# A minibinder against an Erysiphaceae N-acetyltransferase domain

The target was an N-acetyltransferase domain-containing protein from Erysiphaceae, and the starting design was a 65-residue minibinder.

Target sequence: MTSAIGSAEINIRPAETKDVESICSMLRNTFTHTFGHTVPDEDLEHFLQEAYNTQAINAELMDPATTSLVAEDPCQPGNIIGFAQLLRGSSDKEPCMKDTEKAVEMHRMYVDTNFHKKGIGSRFMKELERIAKDEGFLVMWLGVDEYHPYAKDVYRRWGYERVGRHPFKMGNCIQYDWVVRKQL

Starting sequence: MEERFFINLHVIEKENGFVFRFEFRGKEHTLRVKTKKEELDRVISLFYRFFRSEDRNVDFEVTFE

Modelled complex:
Amino acid sequence: MTSAIGSAEINIRPAETKDVESICSMLRNTFTHTFGHTVPDEDLEHFLQEAYNTQAINAELMDPATTSLVAEDPCQPGNIIGFAQLLRGSSDKEPCMKDTEKAVEMHRMYVDTNFHKKGIGSRFMKELERIAKDEGFLVMWLGVDEYHPYAKDVYRRWGYERVGRHPFKMGNCIQYDWVVRKQL
Amino acid sequence: MEERFFINLHVIEKENGFVFRFEFRGKEHTLRVKTKKEELDRVISLFYRFFRSEDRNVDFEVTFE
């Protein structure tokens, strides 16, 4: 038998204090992957040590406004390969969501690139939707980068529909996030 | 009172790239950004998208200096 059992049994669970260092590493690596060819290593290291430290991440996990999930590699216990968050109380600050009763935000979702196409994102979304529904929320929403390849198609397959855009000005350019939502 | 947090991103053109200066989580940061001017808008957009994914209450105001 191969180790396919470990891959098929990826553990998705609530984040705990023991996960904080692994979550920090994942967030730092995501930033470095995005900007490491554009920003010198010493500038990155300085920023990441101040922005993504264990104290800051632990404070996020302990915030009652958030619910955080991790995906754990079953072959390497303690190795976090994914992170997703539900955020309460943010909907009133999004113009196209402000009049929607009992709405909650899917705030973050990161999956290790080596574990893509294993359904981890779908499992995160389903679990966050279940948690939200059990707490009495009726609508889940998220922001999606208009120009991000594949992101809008993925959320459509999860049953989300576009309900608005949030413009961002960058000099003379206007960029947009799509706001997408789903009835729970 | 409802609060939004702005990242006031200062983009300073230099001979061989740019400098991004901003405050994040109570600390001021300065990053040297090695990119061509024609790619600058793309890099700023990625920067914006990253910080929006950290906090939906964050918005950007960009100043070119």

The binder's helix 1 lay between two parts of the target: a helical patch with Phe31 and Phe35, and a set of strands carrying Phe168, Met170 and Asp177. Binder strands 2 and 3 covered the target's Asp43, Phe47 and Ala51, while strand 4 reached the target's Phe168.

All structures were modelled, and every verdict on binding is a prediction drawn from those models, not a measurement. Each design was built from the incumbent, the best design so far, and compared with it.

## Helix 1 and the adjoining strands

Changing binder Val43 to Phe was predicted to be deleterious. The valine had rested against target Thr38, and the ring added contact with Phe35, but binder Glu54 lost its backbone hydrogen bond to target His107. The bulky ring may have disturbed how the helix sat.

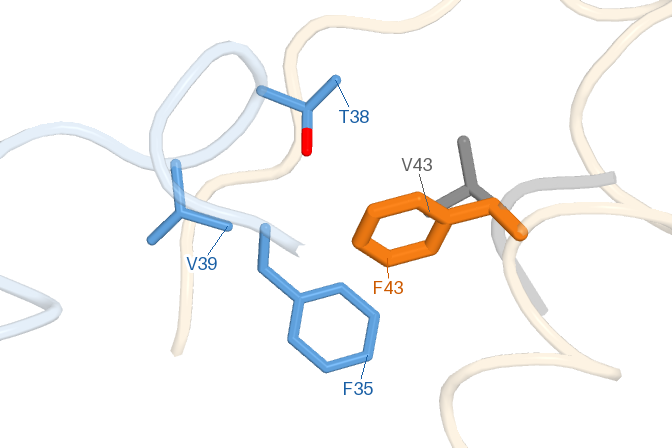
Val43 to Phe beside target Phe35, Thr38 and Val39, with the old side chain gray, the new one orange and target residues blue. Dashes in these pictures mark polar contacts in a single prediction; the discussion ignores those that don't recur across predictions.

A design combining binder Arg25 to Gln and Phe47 to His underperformed badly in silico. Arg25 had formed a salt bridge with target Glu60 and a hydrogen bond to the Ala51 backbone, while binder Phe47 had leaned on target Phe35. Losing the charge or making the ring polar could each have hurt, but the variant could not be placed reliably.

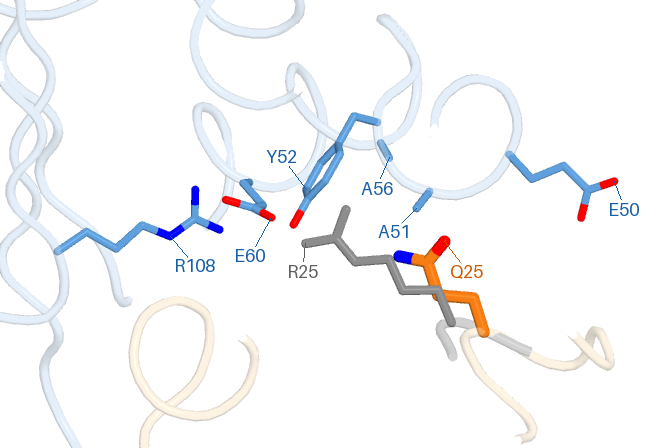
Arg25 to Gln, laid onto the earlier pose, near target Glu50, Ala51, Glu60 and Arg108.

For binder Arg4 to His, Phe22 to Gln and Lys34 to Tyr together, the predicted effect was negative. The original residues had, respectively, bonded to the target's Lys93 backbone, touched its Phe47 and paired backbones with its Thr38. No dependable binding arrangement emerged, so the cause remained open.

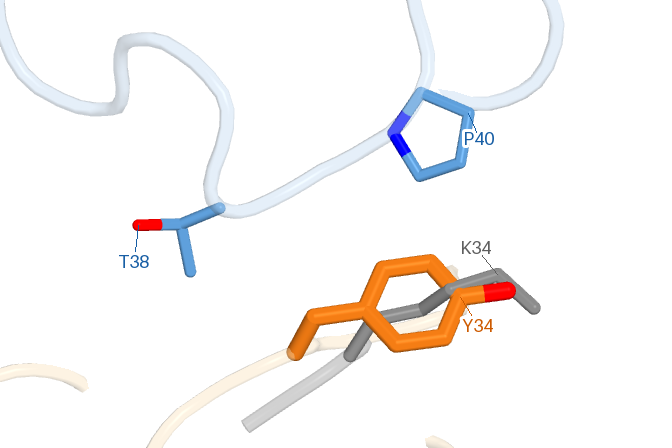
Lys34 to Tyr beside target Thr38 and Pro40.

Binder Leu31 to Val, Asp41 to Asn and Phe60 to Val were jointly predicted to be neutral. The binder shifted, and position 31 traded target Val39 and Asp43 for Leu44 and Phe47. Asn41 stayed against target Met170, while Val60 lost Phe168, suggesting that this ring contact was dispensable. The starting design remained the incumbent.

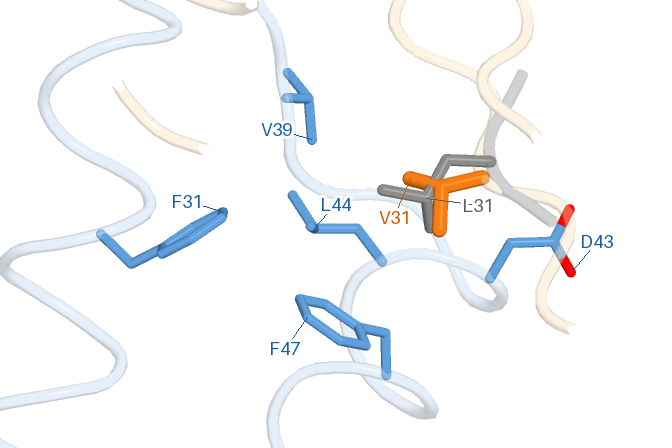
Leu31 to Val among target Val39, Asp43, Leu44 and Phe47.

## The N-terminus and the approach to strand 4

With binder Glu2 to Gln, Arg56 to Gly and Phe60 to Asp, the design underperformed in silico. Position 2 gave up only a faint touch on target Lys93, but glycine removed salt bridges to Glu105 and Asp177. The binder moved, leaving Asp60 away from target Phe168 and just grazing His116 and Tyr150. The lost charge pairing was a plausible cause, though it was not tested alone.

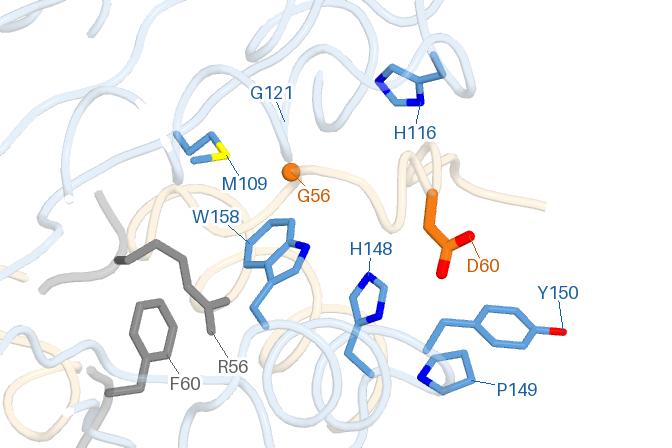
Arg56 to Gly and Phe60 to Asp, with the old binder laid onto the new pose, near target His116, His148 and Tyr150.

## The face of helix 1

Pairing binder Arg4 to Lys with Phe47 to Trp made no predicted difference. Lysine dropped the hydrogen bond to the target's Lys93 backbone, while tryptophan kept Phe35 and also reached Phe31. This patch apparently had room for a larger hydrophobic ring.

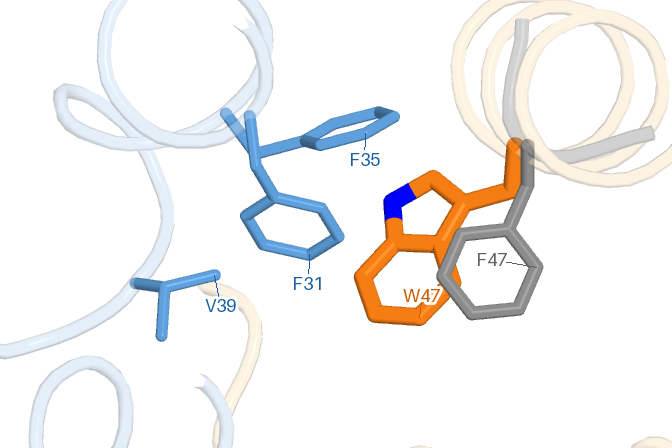
Phe47 to Trp beside target Phe31, Phe35 and Val39.

Binder Phe50 to Trp was predicted to be neutral. The phenylalanine had nestled among target Phe31, Phe35 and Tyr52. The indole let go of Phe35 but hydrogen-bonded to Tyr52, perhaps an even exchange.

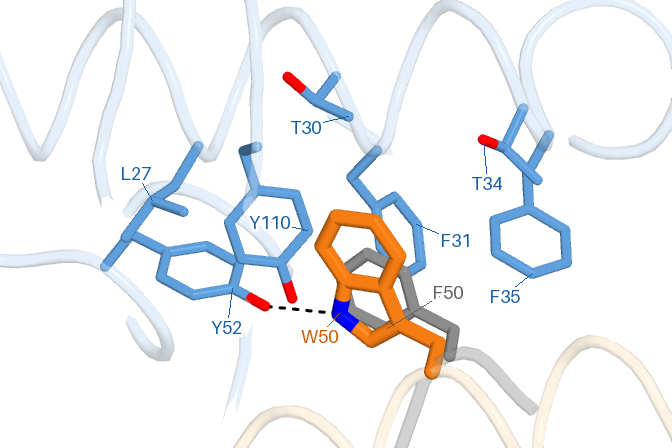
Phe50 to Trp among target Phe31, Phe35, Tyr52 and Tyr110.

Binder Glu2 to Asp, Ile44 to Leu and Arg49 to Val together performed on a par with the incumbent in silico. Asp2 had no lasting partner, and Leu44 preserved the contact with target Met170. Val49 still touched target Asp145 but lost the salt bridges to Asp145 and Asp177 and the hydrogen bond to the Tyr176 backbone. The contacts did not explain why this cost so little.

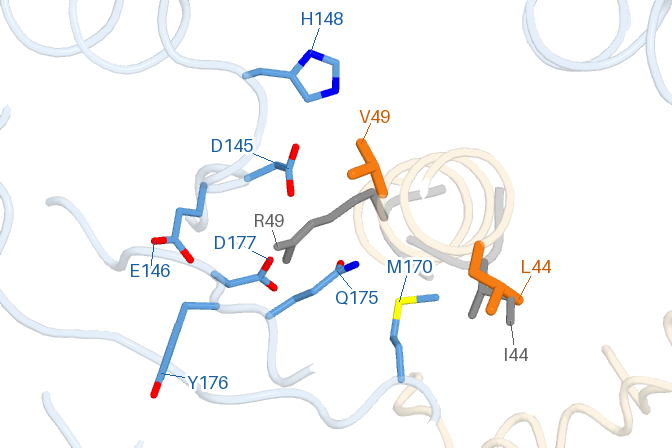
Arg49 to Val and Ile44 to Leu near target Asp145, Met170, Tyr176 and Asp177.

The predicted effect of binder Leu46 to His was negative. Histidine kept the leucine's contact with target Phe35 and added Thr34, but a polar ring probably suited this greasy surface less well. The starting design was still the incumbent.

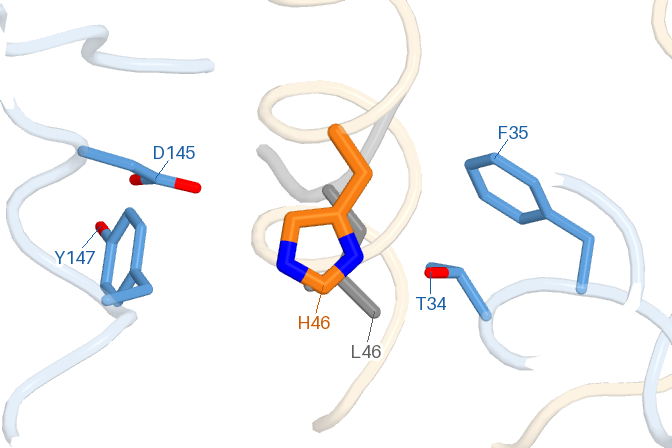
Leu46 to His near target Thr34, Phe35, Asp145 and Tyr147.

Binder Asp41 to Glu, Ser45 to Arg and Glu54 to Leu were together predicted to be beneficial, and this design became the incumbent. Ser45 had touched only target Met170. In a shifted pose, Arg45 formed salt bridges with target Asp145 and Asp177, lay against Tyr147 and Phe168, and hydrogen-bonded to Gln175 and the Tyr176 backbone. Glu41 stayed on target Met170, while Leu54 gave up bonds to Tyr52, His107 and Arg108. A long, positive side chain suited this acidic, aromatic pocket, although its contribution was not isolated.

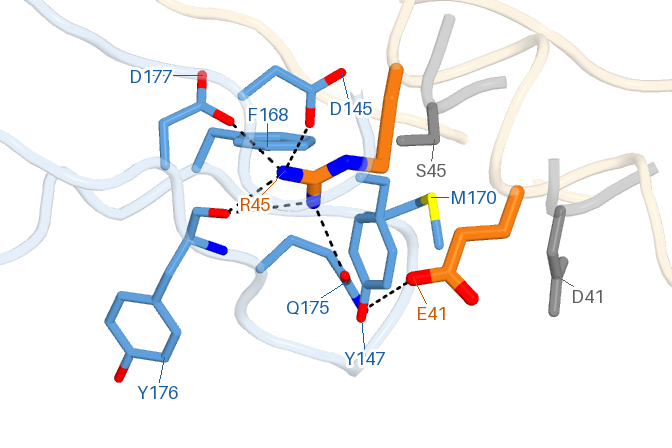
Ser45 to Arg and Asp41 to Glu beside target Asp145, Tyr147, Phe168, Met170 and Asp177.

## The loops, strand 3 and the end of the helix

Changing binder Arg25 to Tyr, Leu31 to Tyr and Arg56 to His was predicted to be strongly deleterious. Tyr25 lost the arginine's hydrogen bonds to the backbone of target Glu50 and Ala51. Tyr31 extended from target Asp43 to Leu44 and Phe47, and His56 exchanged Leu87 for contact with Lys93 and a hydrogen bond to Glu105. As in the earlier steep predicted drop, Arg25 had been replaced, which made it a suspect.

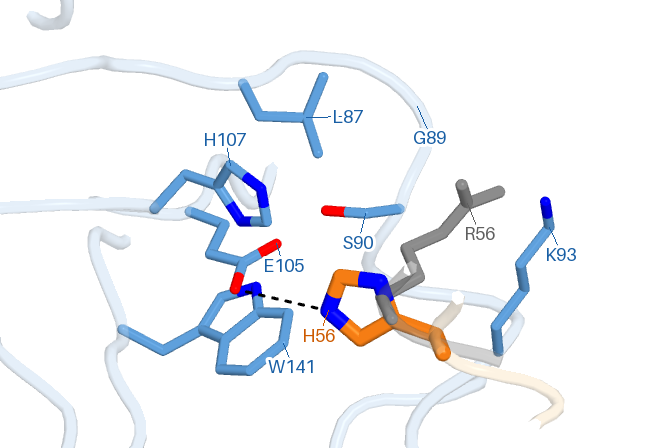
Arg56 to His near target Leu87, Ser90, Lys93 and Glu105.

With binder Asp55 to Ala alone, the design outperformed the incumbent in silico and replaced it. The aspartate had had no stable target partner, and alanine only brushed His107. Elsewhere, binder Met1 settled against target Glu60 and Leu87 and made a backbone hydrogen bond to Asp63. Removing an unpaired charge may have helped this edge close up.

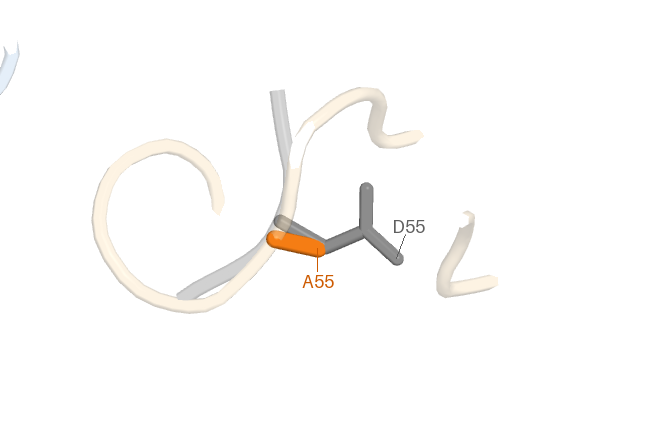
Asp55 to Ala, with no target residue close enough to be drawn.

The combination of binder Phe22 to Ser, Arg32 to Tyr and Val43 to Ile was predicted to be neutral and was not kept. Ser22 retained little contact with target Phe47, and Tyr32 lost the salt bridges to Glu42 and Asp43. Ile43, like the valine in this pose, sat against target Phe35. New contacts from binder Val33 to target Val39 and binder Leu54 to target Ala51 may have compensated.

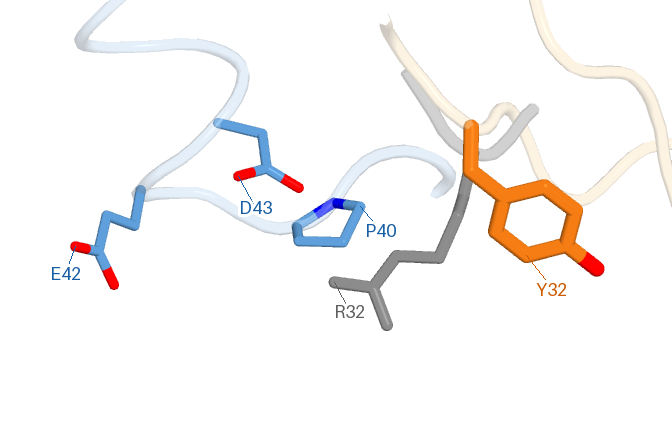
Arg32 to Tyr beside target Pro40, Glu42 and Asp43.

Binder Phe50 to Glu had no clear predicted effect and was also left behind. Glutamate lost target Phe47 and Ala51 but kept Phe31 and hydrogen-bonded to Tyr52. As with tryptophan, that bond may have offset lost packing.

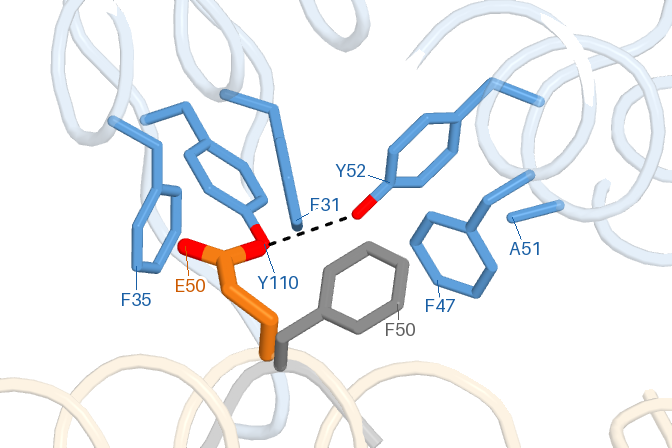
Phe50 to Glu among target Phe31, Phe47, Ala51 and Tyr52.

For binder Leu31 to Met with Ser53 to Gly, the predicted effect was positive, and both changes were kept. Leu31 had touched only target Asp43, whereas methionine also reached Val39, Leu44 and Phe47. Gly53 lost side-chain contact with target Arg108 but preserved its backbone hydrogen bonds to His107 and Arg108. A flexible hydrophobic chain may have filled the groove better, though the glycine could also have contributed.

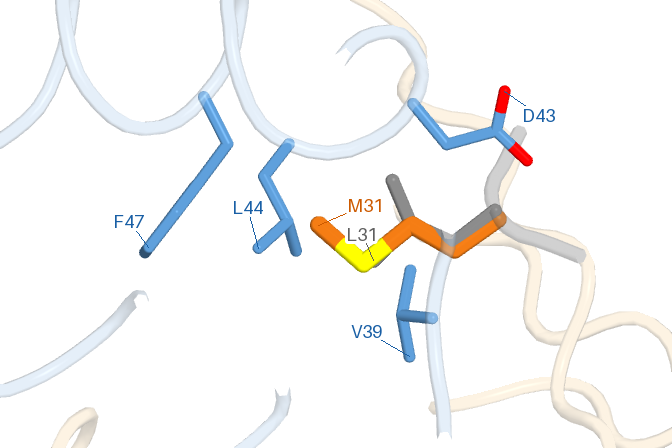
Leu31 to Met among target Val39, Asp43, Leu44 and Phe47.

## The resulting complex

This last design was the best overall, with a confidently modelled interface and far better predicted binding than the start. It carried Leu31 to Met, Asp41 to Glu, Ser45 to Arg, Ser53 to Gly, Glu54 to Leu and Asp55 to Ala.

Final sequence: MEERFFINLHVIEKENGFVFRFEFRGKEHTMRVKTKKEELERVIRLFYRFFRGLARNVDFEVTFE

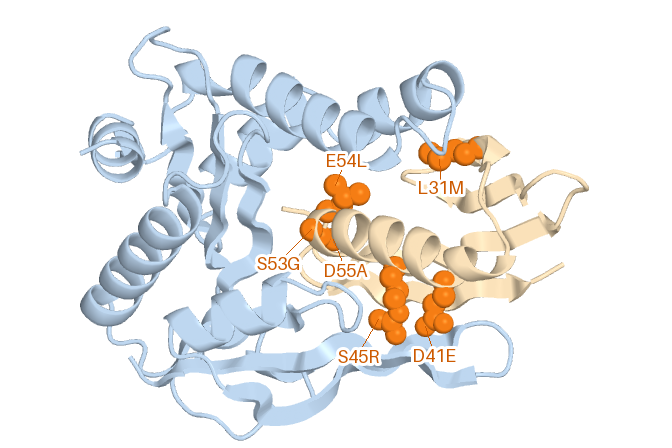
The whole final complex, with the target pale blue, the binder pale orange and side chains that differ from the start as orange spheres.

## What the target wants from a binder

The predictions favored hydrophobic cover for target Phe31 and Phe35, with leucine at binder position 46 and phenylalanine or tryptophan at 47. Binder position 50 was more permissive, accepting replacements that hydrogen-bonded to target Tyr52.

They also favored arginine at binder position 45, facing target Asp145 and Asp177, and methionine at 31, beside target Val39, Leu44 and Phe47, although each arrived with other changes. Near target His107 and Arg108, the preferred design used small residues at binder positions 53 and 55 to make backbone hydrogen bonds, with leucine between them. Alanine at 55 was the only predicted gain traced to a single change.

The predictions argued against phenylalanine at binder position 43, where valine or isoleucine fitted, and against histidine at 46. Less certainly, they favored keeping binder Arg25 and Arg56, since every design that replaced either, always alongside other changes, underperformed in silico.